The target was a helix-turn-helix transcriptional regulator from Eggerthellaceae, possibly a single domain of it: MNGDFKIGLGTAIRMRRAKANLKKEQFALMVGINRLTLRKIESGTANPQLDVLLKIANGLDVPISTLFFEGEALAREFAEKRPFA

The starting binder was an antibody Fv, its heavy (HC) and light (LC) chains each numbered sequentially: VH: EVQLVESGGGLVQPGGSLRLSCAASGFIIEFSRIDWVRQAPGKGLEWVADVLQLSELIIYNQRFKGRFTLSVDRSKNTLYLQMNSLRAEDTAVYYCARADVVSFALEYWGQGTLVTVSS VL: DIQMTQSPSSLSASVGDRVTITCKASQDIEYDLAWYQQKPGKAPKLLIYSASSLYTGVPSRFSGSGSGTDFTLTISSLQPEDFATYYCQQGLDMPYTFGQGTKVEIK

Modelled complex:
Amino acid sequence: MNGDFKIGLGTAIRMRRAKANLKKEQFALMVGINRLTLRKIESGTANPQLDVLLKIANGLDVPISTLFFEGEALAREFAEKRPFA
Amino acid sequence: EVQLVESGGGLVQPGGSLRLSCAASGFIIEFSRIDWVRQAPGKGLEWVADVLQLSELIIYNQRFKGRFTLSVDRSKNTLYLQMNSLRAEDTAVYYCARADVVSFALEYWGQGTLVTVSS
Amino acid sequence: DIQMTQSPSSLSASVGDRVTITCKASQDIEYDLAWYQQKPGKAPKLLIYSASSLYTGVPSRFSGSGSGTDFTLTISSLQPEDFATYYCQQGLDMPYTFGQGTKVEIK
Repeated sequence: MNGDFKIGLGTAIRMRRAKANLKKEQFALMVGINRLTLRKIESGTANPQLDVLLKIANGLDVPISTLFFEGEALAREFAEKRPFA
Repeated sequence: EVQLVESGGGLVQPGGSLRLSCAASGFIIEFSRIDWVRQAPGKGLEWVADVLQLSELIIYNQRFKGRFTLSVDRSKNTLYLQMNSLRAEDTAVYYCARADVVSFALEYWGQGTLVTVSS
Repeated sequence: DIQMTQSPSSLSASVGDRVTITCKASQDIEYDLAWYQQKPGKAPKLLIYSASSLYTGVPSRFSGSGSGTDFTLTISSLQPEDFATYYCQQGLDMPYTFGQGTKVEIK
């Protein structure tokens, strides 16, 4: 699902930024996006263009395929948890 | 249901080592964010580490650098905290908790396990 | 590291009182803040996440507000089971630091 994937992708980005000890404001400046845009991406409420995702992947020093793999895996876990009622 | 159970606490001498366990049930620990948080007797909460094993991302509070190591045993659905070179200041109740993926808030907590570092 | 400072460190209140606890961050943390309740000998329990969102099963007398650097936990009408220690935690950047705690005691 597109919504679950965006949340999973945003989580992967946030966690890898945290691992690299990159603060949100510093990272936004590094990759050339504003802080609000980064917040929306990390929370899964944005629909970023590919160029933005490539800048993020470069800033994190990981292949974009790594972020997409993690995003998909996390999204699958979210889907499995949704029908918990 | 989601449950976390810590174990492995006890009395250890300064300089010693201890391995804590966090056994999870009701969810797959590998796909979850799990934090260790500690609380010295009569004191506040201190964040120790976070792990997202799927991404092989383990992040430690820098003040524990080099002394604490996290690992996951997928077959037992269990997270381990290996503590080495223990000091009196490490005396605390150690909790494991599952973080919400989006908010990072700690939704589910274990009961805690007491580590006492004393001569 | 982002420092979280709670006020007051302790307070005394009566059942039925409105209680306000504040948490101040050393830098802008947007709304990445959680509140926890802890009773003696027990693990903390999540009350509020994302500054103002009430966690499932938490009584509606609890509310959170604020953004940026200044945050507030409010208990609209204190109940006997609310005498506990309350902690805030920021979730913007690691390490995810806690406030020092606020002990709410019976008057």

All structures and binding effects described here were predicted, not measured.

## Mutant 1: HC L57V

HC L57, in CDR-H2, lay against target M15, R16 and K19. The swap to valine left a stronger binder, as predicted from the structure. Valine kept those contacts, while the HC S55 backbone gained a hydrogen bond to target R16 and HC L54 reached target E70. The shorter side chain may have let the loop settle closer. This mutant became the template, the design on which further swaps were made.

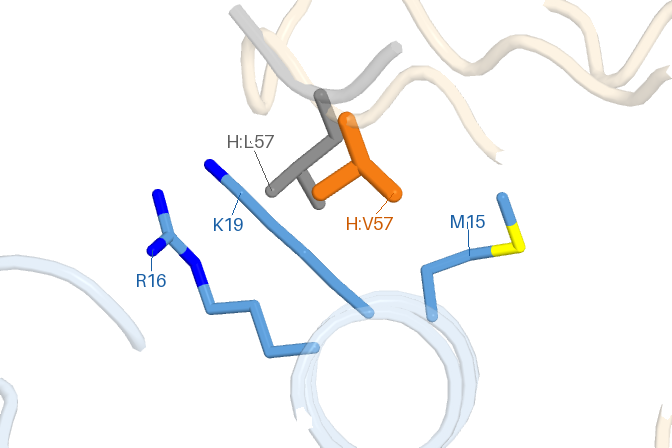
HC L57V beside target M15, R16 and K19, with the old side chain gray, the new one orange and target residues blue. Only one of the repeated predictions is pictured each time, with dashes for its possible hydrogen bonds; a bond that most other predictions lack is treated as absent in the text.

## Mutant 2: HC L54R and LC L92S

HC L54 (CDR-H2) touched target E70, A73 and L74, and LC L92 (CDR-L3) rested on target K24. The double mutant was predicted to bind far worse and was dropped. No reliable bound structure emerged. Trading leucines for polar residues plausibly cost nonpolar packing, but the two effects could not be separated.

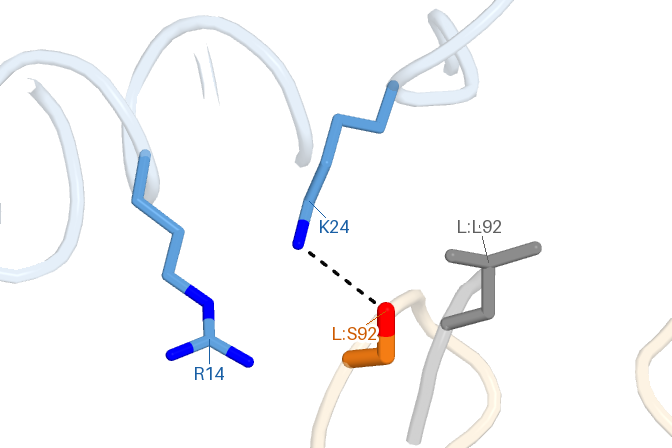
LC L92S with target R14 and K24.

## Mutant 3: HC V102A and LC D93S

HC V102 (CDR-H3) contacted target I7 and S43, while LC D93 (CDR-L3) formed a salt bridge with target R17 and leaned on K23. Together, the swaps were expected to loosen binding, so the template stood. Alanine only grazed target I7, T11 and R14, and serine made no lasting contact. A new backbone hydrogen bond from HC V101 to target T11 apparently did not compensate.

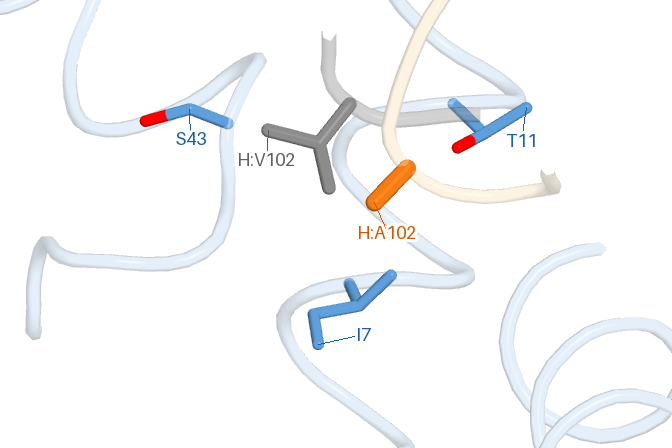
HC V102A with target I7, T11 and S43.

## Mutant 4: HC S55G and LC D93N

HC S55 (CDR-H2) hydrogen-bonded to target E70 and, through its backbone, to R16. LC D93 paired with target R17 and touched K23. The swaps left a much weaker predicted binder, with no dependable placement on the target, and were discarded. Glycine removed a hydroxyl and added flexibility, while asparagine removed a charge. Either could have mattered.

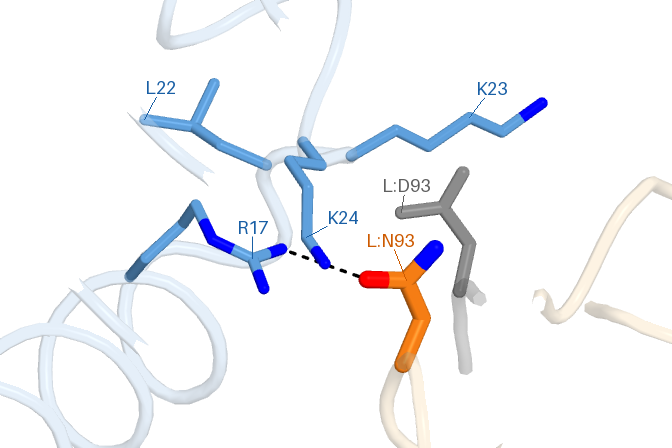
LC D93N with target R17, L22, K23 and K24.

## Mutant 5: LC E30D

LC E30, in CDR-L1, made salt bridges with target K24, R35 and R39. The aspartate variant bound worse in the prediction and was not kept. It still paired with target R35 and R39 but lost K24. Because the charge was unchanged, the likely cause was reach: aspartate is one methylene shorter.

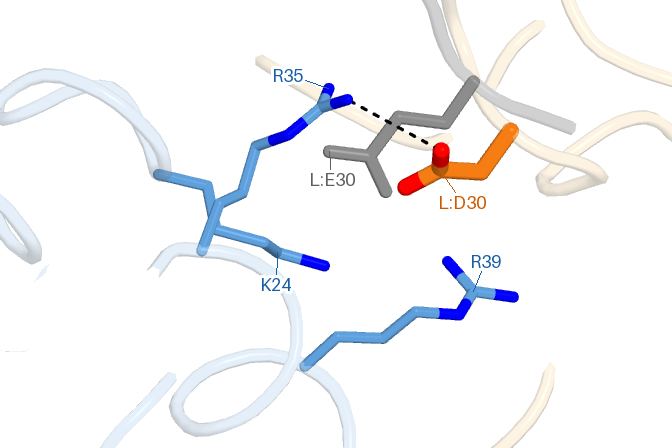
LC E30D with target K24, R35 and R39.

## Mutant 6: HC R98D and LC D28R

HC R98 (CDR-H3) had no persistent target contact in the template, whereas LC D28 (CDR-L1) formed a salt bridge with target R35. With both charges reversed, modelled binding was far less tight, and the template stayed. The complex could not be modelled with confidence. An arginine facing target R35 would be repelled, although HC R98D might also have disturbed the base of its loop.

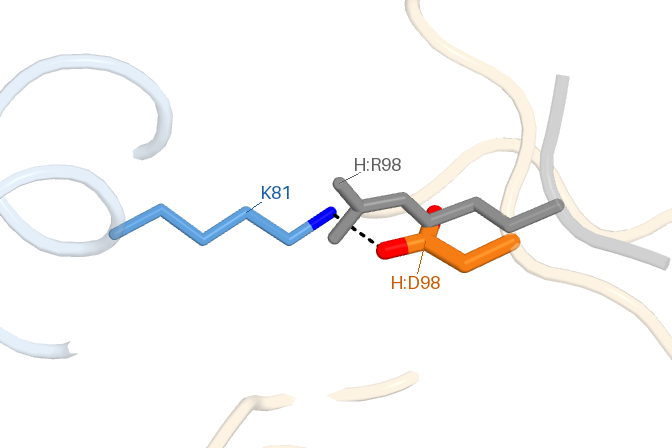
HC R98D with target K81.

## Mutant 7: HC I28Y and HC R33G

Both positions lay in CDR-H1. HC I28 brushed target E77, and HC R33 rested on target M15, near the similarly charged R14. The swaps yielded a far weaker computed binder without a trustworthy binding position, and neither was retained. Glycine would remove the repulsion but also the packing on target M15, and tyrosine may have been too bulky.

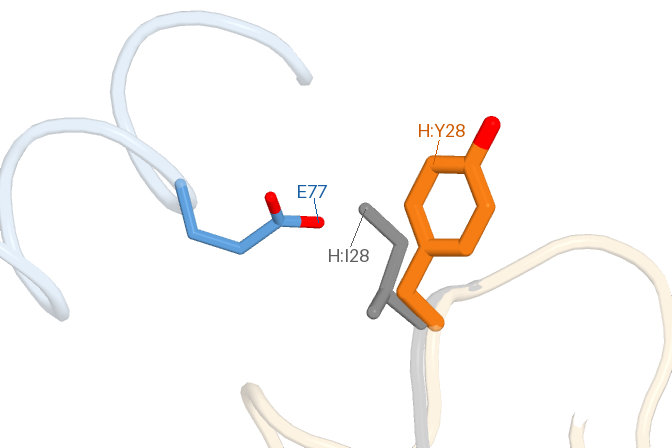
HC I28Y, laid onto the template's pose, with target E77.

## Mutant 8: HC V57P and LC G91P

HC V57 covered target M15, R16 and K19, and the backbone of LC G91 (CDR-L3) hydrogen-bonded to target R14. The double proline variant was predicted to bind much worse and was set aside. It found no convincing bound arrangement. Proline restricts backbone angles, so either loop could have been bent out of its binding shape.

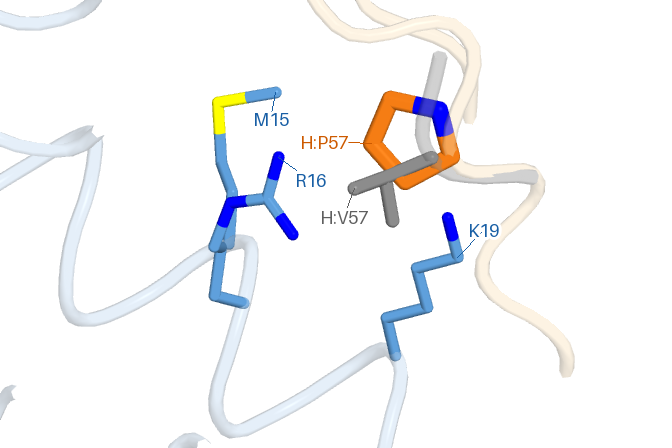
HC V57P with target M15, R16 and K19.

## Mutant 9: HC R33V and HC L54V

HC R33 lay on target M15, close to the positive R14, and HC L54 touched target E70, A73 and L74. The swaps made predicted binding far tighter, and this mutant became the template.

HC V33 kept target M15 without the charge conflict, and HC V54 touched only L74. The HC I28 backbone gained a hydrogen bond to target E77, HC F31 reached A73, and HC V101 reached I7. Relieving repulsion while preserving packing, which glycine at HC 33 could not do, was a plausible explanation, though neither swap was tested alone. LC D93 lost its salt bridge to target R17, suggesting that this pair was dispensable.

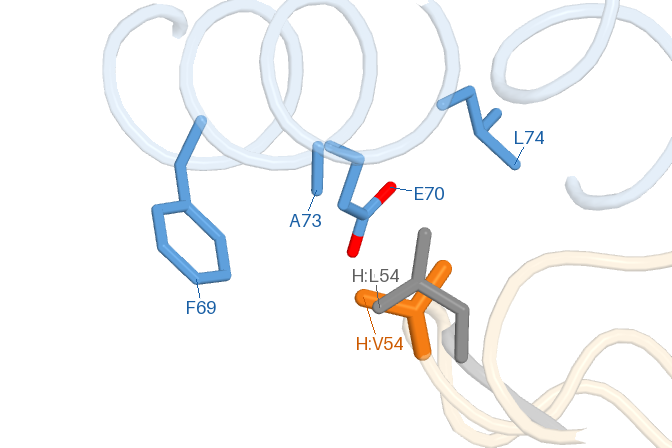
HC L54V with target F69, E70, A73 and L74.

## Mutant 10: HC F31Y and LC M94L

HC F31 (CDR-H1) lay against target A73 and E77, and LC M94 (CDR-L3) against target N21. The swaps left an about equally good binder by prediction, and the template was unchanged. Tyrosine kept the same partners, its hydroxyl apparently adding little, while leucine shifted to target A18.

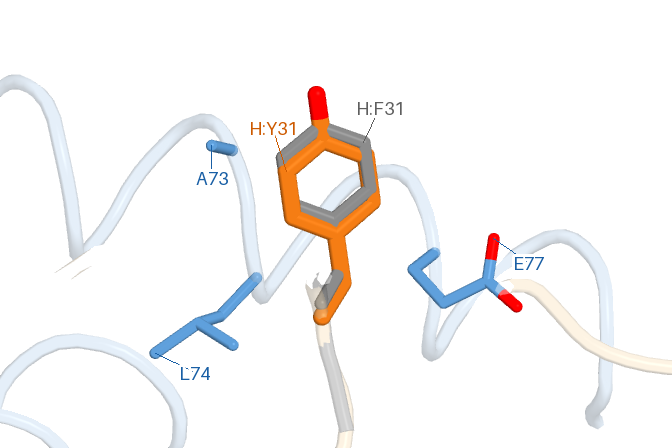
HC F31Y with target A73, L74 and E77.

## Mutant 11: LC M94H

LC M94 still rested on target N21. The histidine variant was computed to bind better and became the template. Histidine itself only skimmed target A18 and K23. However, LC Y96 gained a hydrogen bond to target R14, HC S55 settled against R16, and HC V54 moved from L74 to E70. The benefit therefore seemed indirect, arising from a small adjustment across the interface.

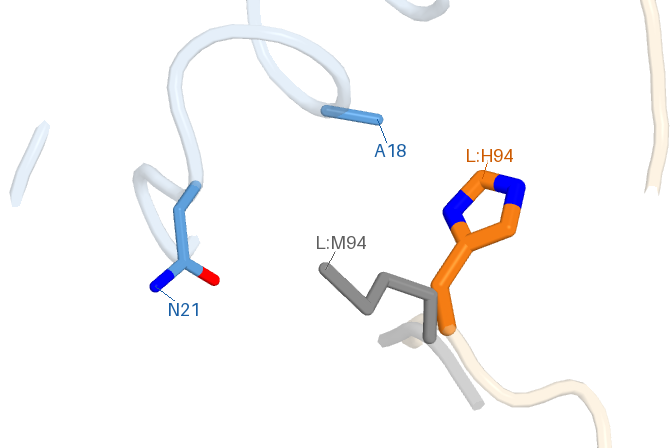
LC M94H with target A18 and N21.

## Mutant 12: HC I59R

HC I59, in CDR-H2, sat against target A18 and K19. Arginine was expected to leave the binder holding far less tightly, and was rejected. It kept target A18 but lost K19. The HC V54 contact with target E70 and the LC Y96 bond to R14 also vanished. A positive charge was probably unwelcome beside target K19, whose aliphatic stem suited isoleucine.

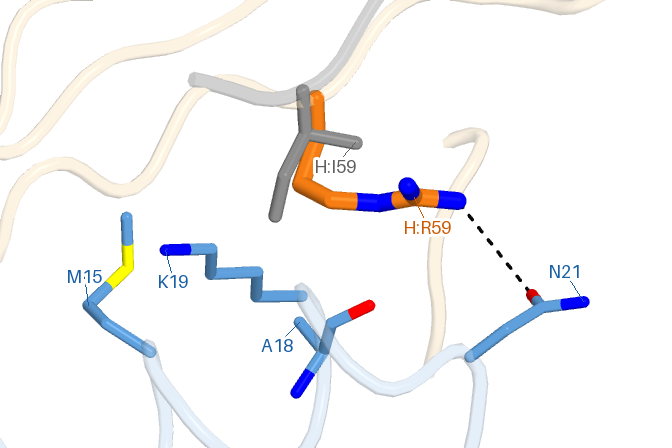
HC I59R with target M15, A18, K19 and N21.

## Mutant 13: HC V101L and LC G91A

HC V101 (CDR-H3) touched target F78 and made a backbone hydrogen bond to T11. LC G91 made one to target R14. The swaps produced a stronger predicted binder, and both entered the template. The backbone bonds survived, and leucine extended to target L74 as well as F78. Fuller hydrophobic packing was a likely contributor, though alanine may also have steadied CDR-L3 without the constraints of proline.

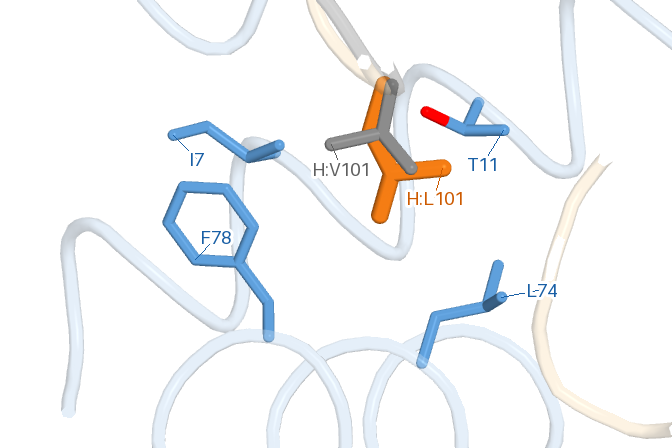
HC V101L with target I7, T11, L74 and F78.

## Mutant 14: HC G26S

HC G26, in CDR-H1, hydrogen-bonded through its backbone to target K81. The serine variant was modelled as binding about equally and was not adopted. The bond persisted, as suited a contact that needed no side chain.

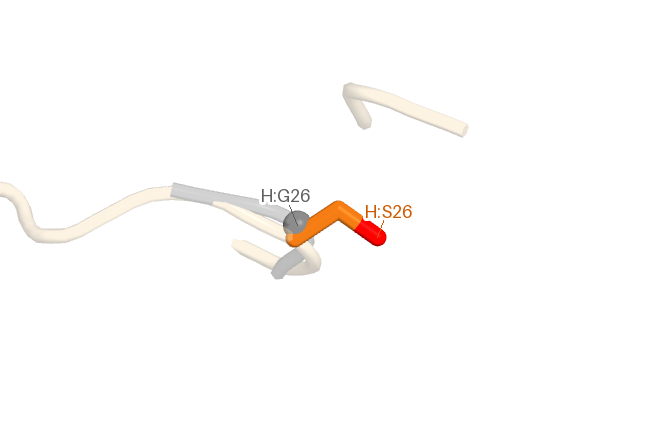
HC G26S, with no target residue close enough to be drawn.

## Mutant 15: HC S32T

HC S32, in CDR-H1, made only glancing contact with target L74 and E77. Threonine left predicted binding about as tight, so serine stayed. The contacts remained marginal, and HC I28 stopped packing against target E77. The extra methyl group seemed to find nothing useful to fill.

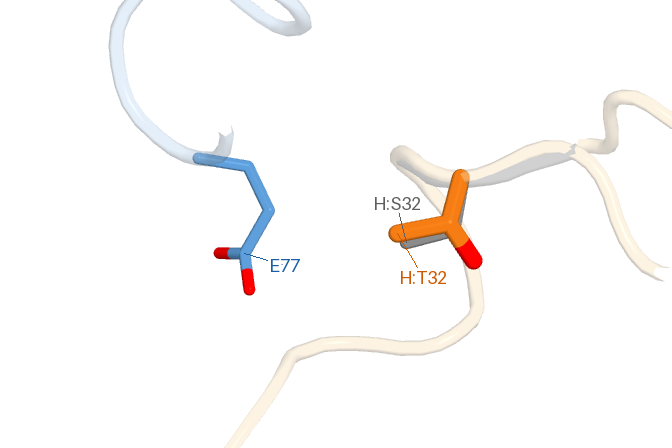
HC S32T with target E77.

## Mutant 16: HC G26Y and HC V102T

HC G26 bonded through its backbone to target K81, and HC V102 touched target I7. The swaps left a binder of similar computed strength and were not carried forward. Tyrosine preserved the backbone bond. Threonine, shaped much like valine, kept the contact with target I7 that alanine had weakened.

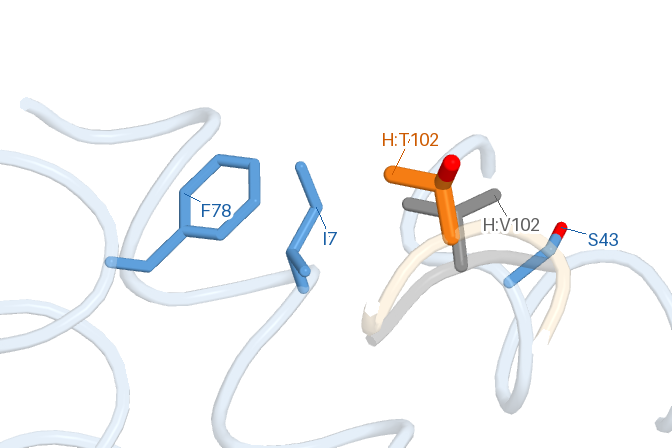
HC V102T with target I7, S43 and F78.

## What the target favored

The best design was mutant 13, carrying HC R33V, L54V, L57V and V101L with LC G91A and M94H. It was predicted to bind far better than the start, with a confidently modelled interface.

Its sequence was: VH: EVQLVESGGGLVQPGGSLRLSCAASGFIIEFSVIDWVRQAPGKGLEWVADVLQVSEVIIYNQRFKGRFTLSVDRSKNTLYLQMNSLRAEDTAVYYCARADLVSFALEYWGQGTLVTVSS VL: DIQMTQSPSSLSASVGDRVTITCKASQDIEYDLAWYQQKPGKAPKLLIYSASSLYTGVPSRFSGSGSGTDFTLTISSLQPEDFATYYCQQALDHPYTFGQGTKVEIK

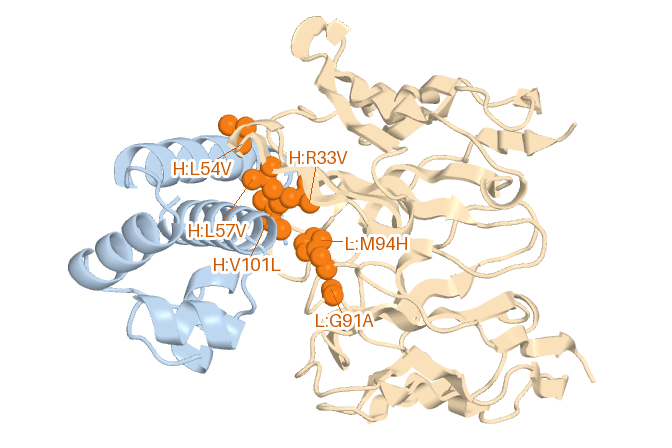
The whole final complex, with the target pale blue, the binder pale orange and side chains that differ from the start as orange spheres.

The predictions favored nonpolar HC side chains against the target's helices: V33, L52, V57 and F104 around target M15, I59 against target A18 and K19, and L101 against target L74 and F78. Compact valine suited HC 54, and a β-branched residue at HC 102 maintained contact with target I7. HC S55 supplied hydrogen bonds to target R16 and E70.

On the LC, the predictions favored acidic residues, E30 and D32, facing the target's basic K24, R35 and R39, with the full length of glutamate at LC 30. Target R14 was held by LC Y96 and the LC A91 backbone, and histidine was preferred at LC 94. HC 26, 31 and 32 tolerated the swaps tried.

The predictions argued against arginine beside the target's basic residues, most clearly at HC 59, and against shortening LC E30. On the weaker evidence of paired swaps, they also disfavored prolines in the contact loops, glycine at HC 33 or 55, and polar replacements at HC 54 or LC 92.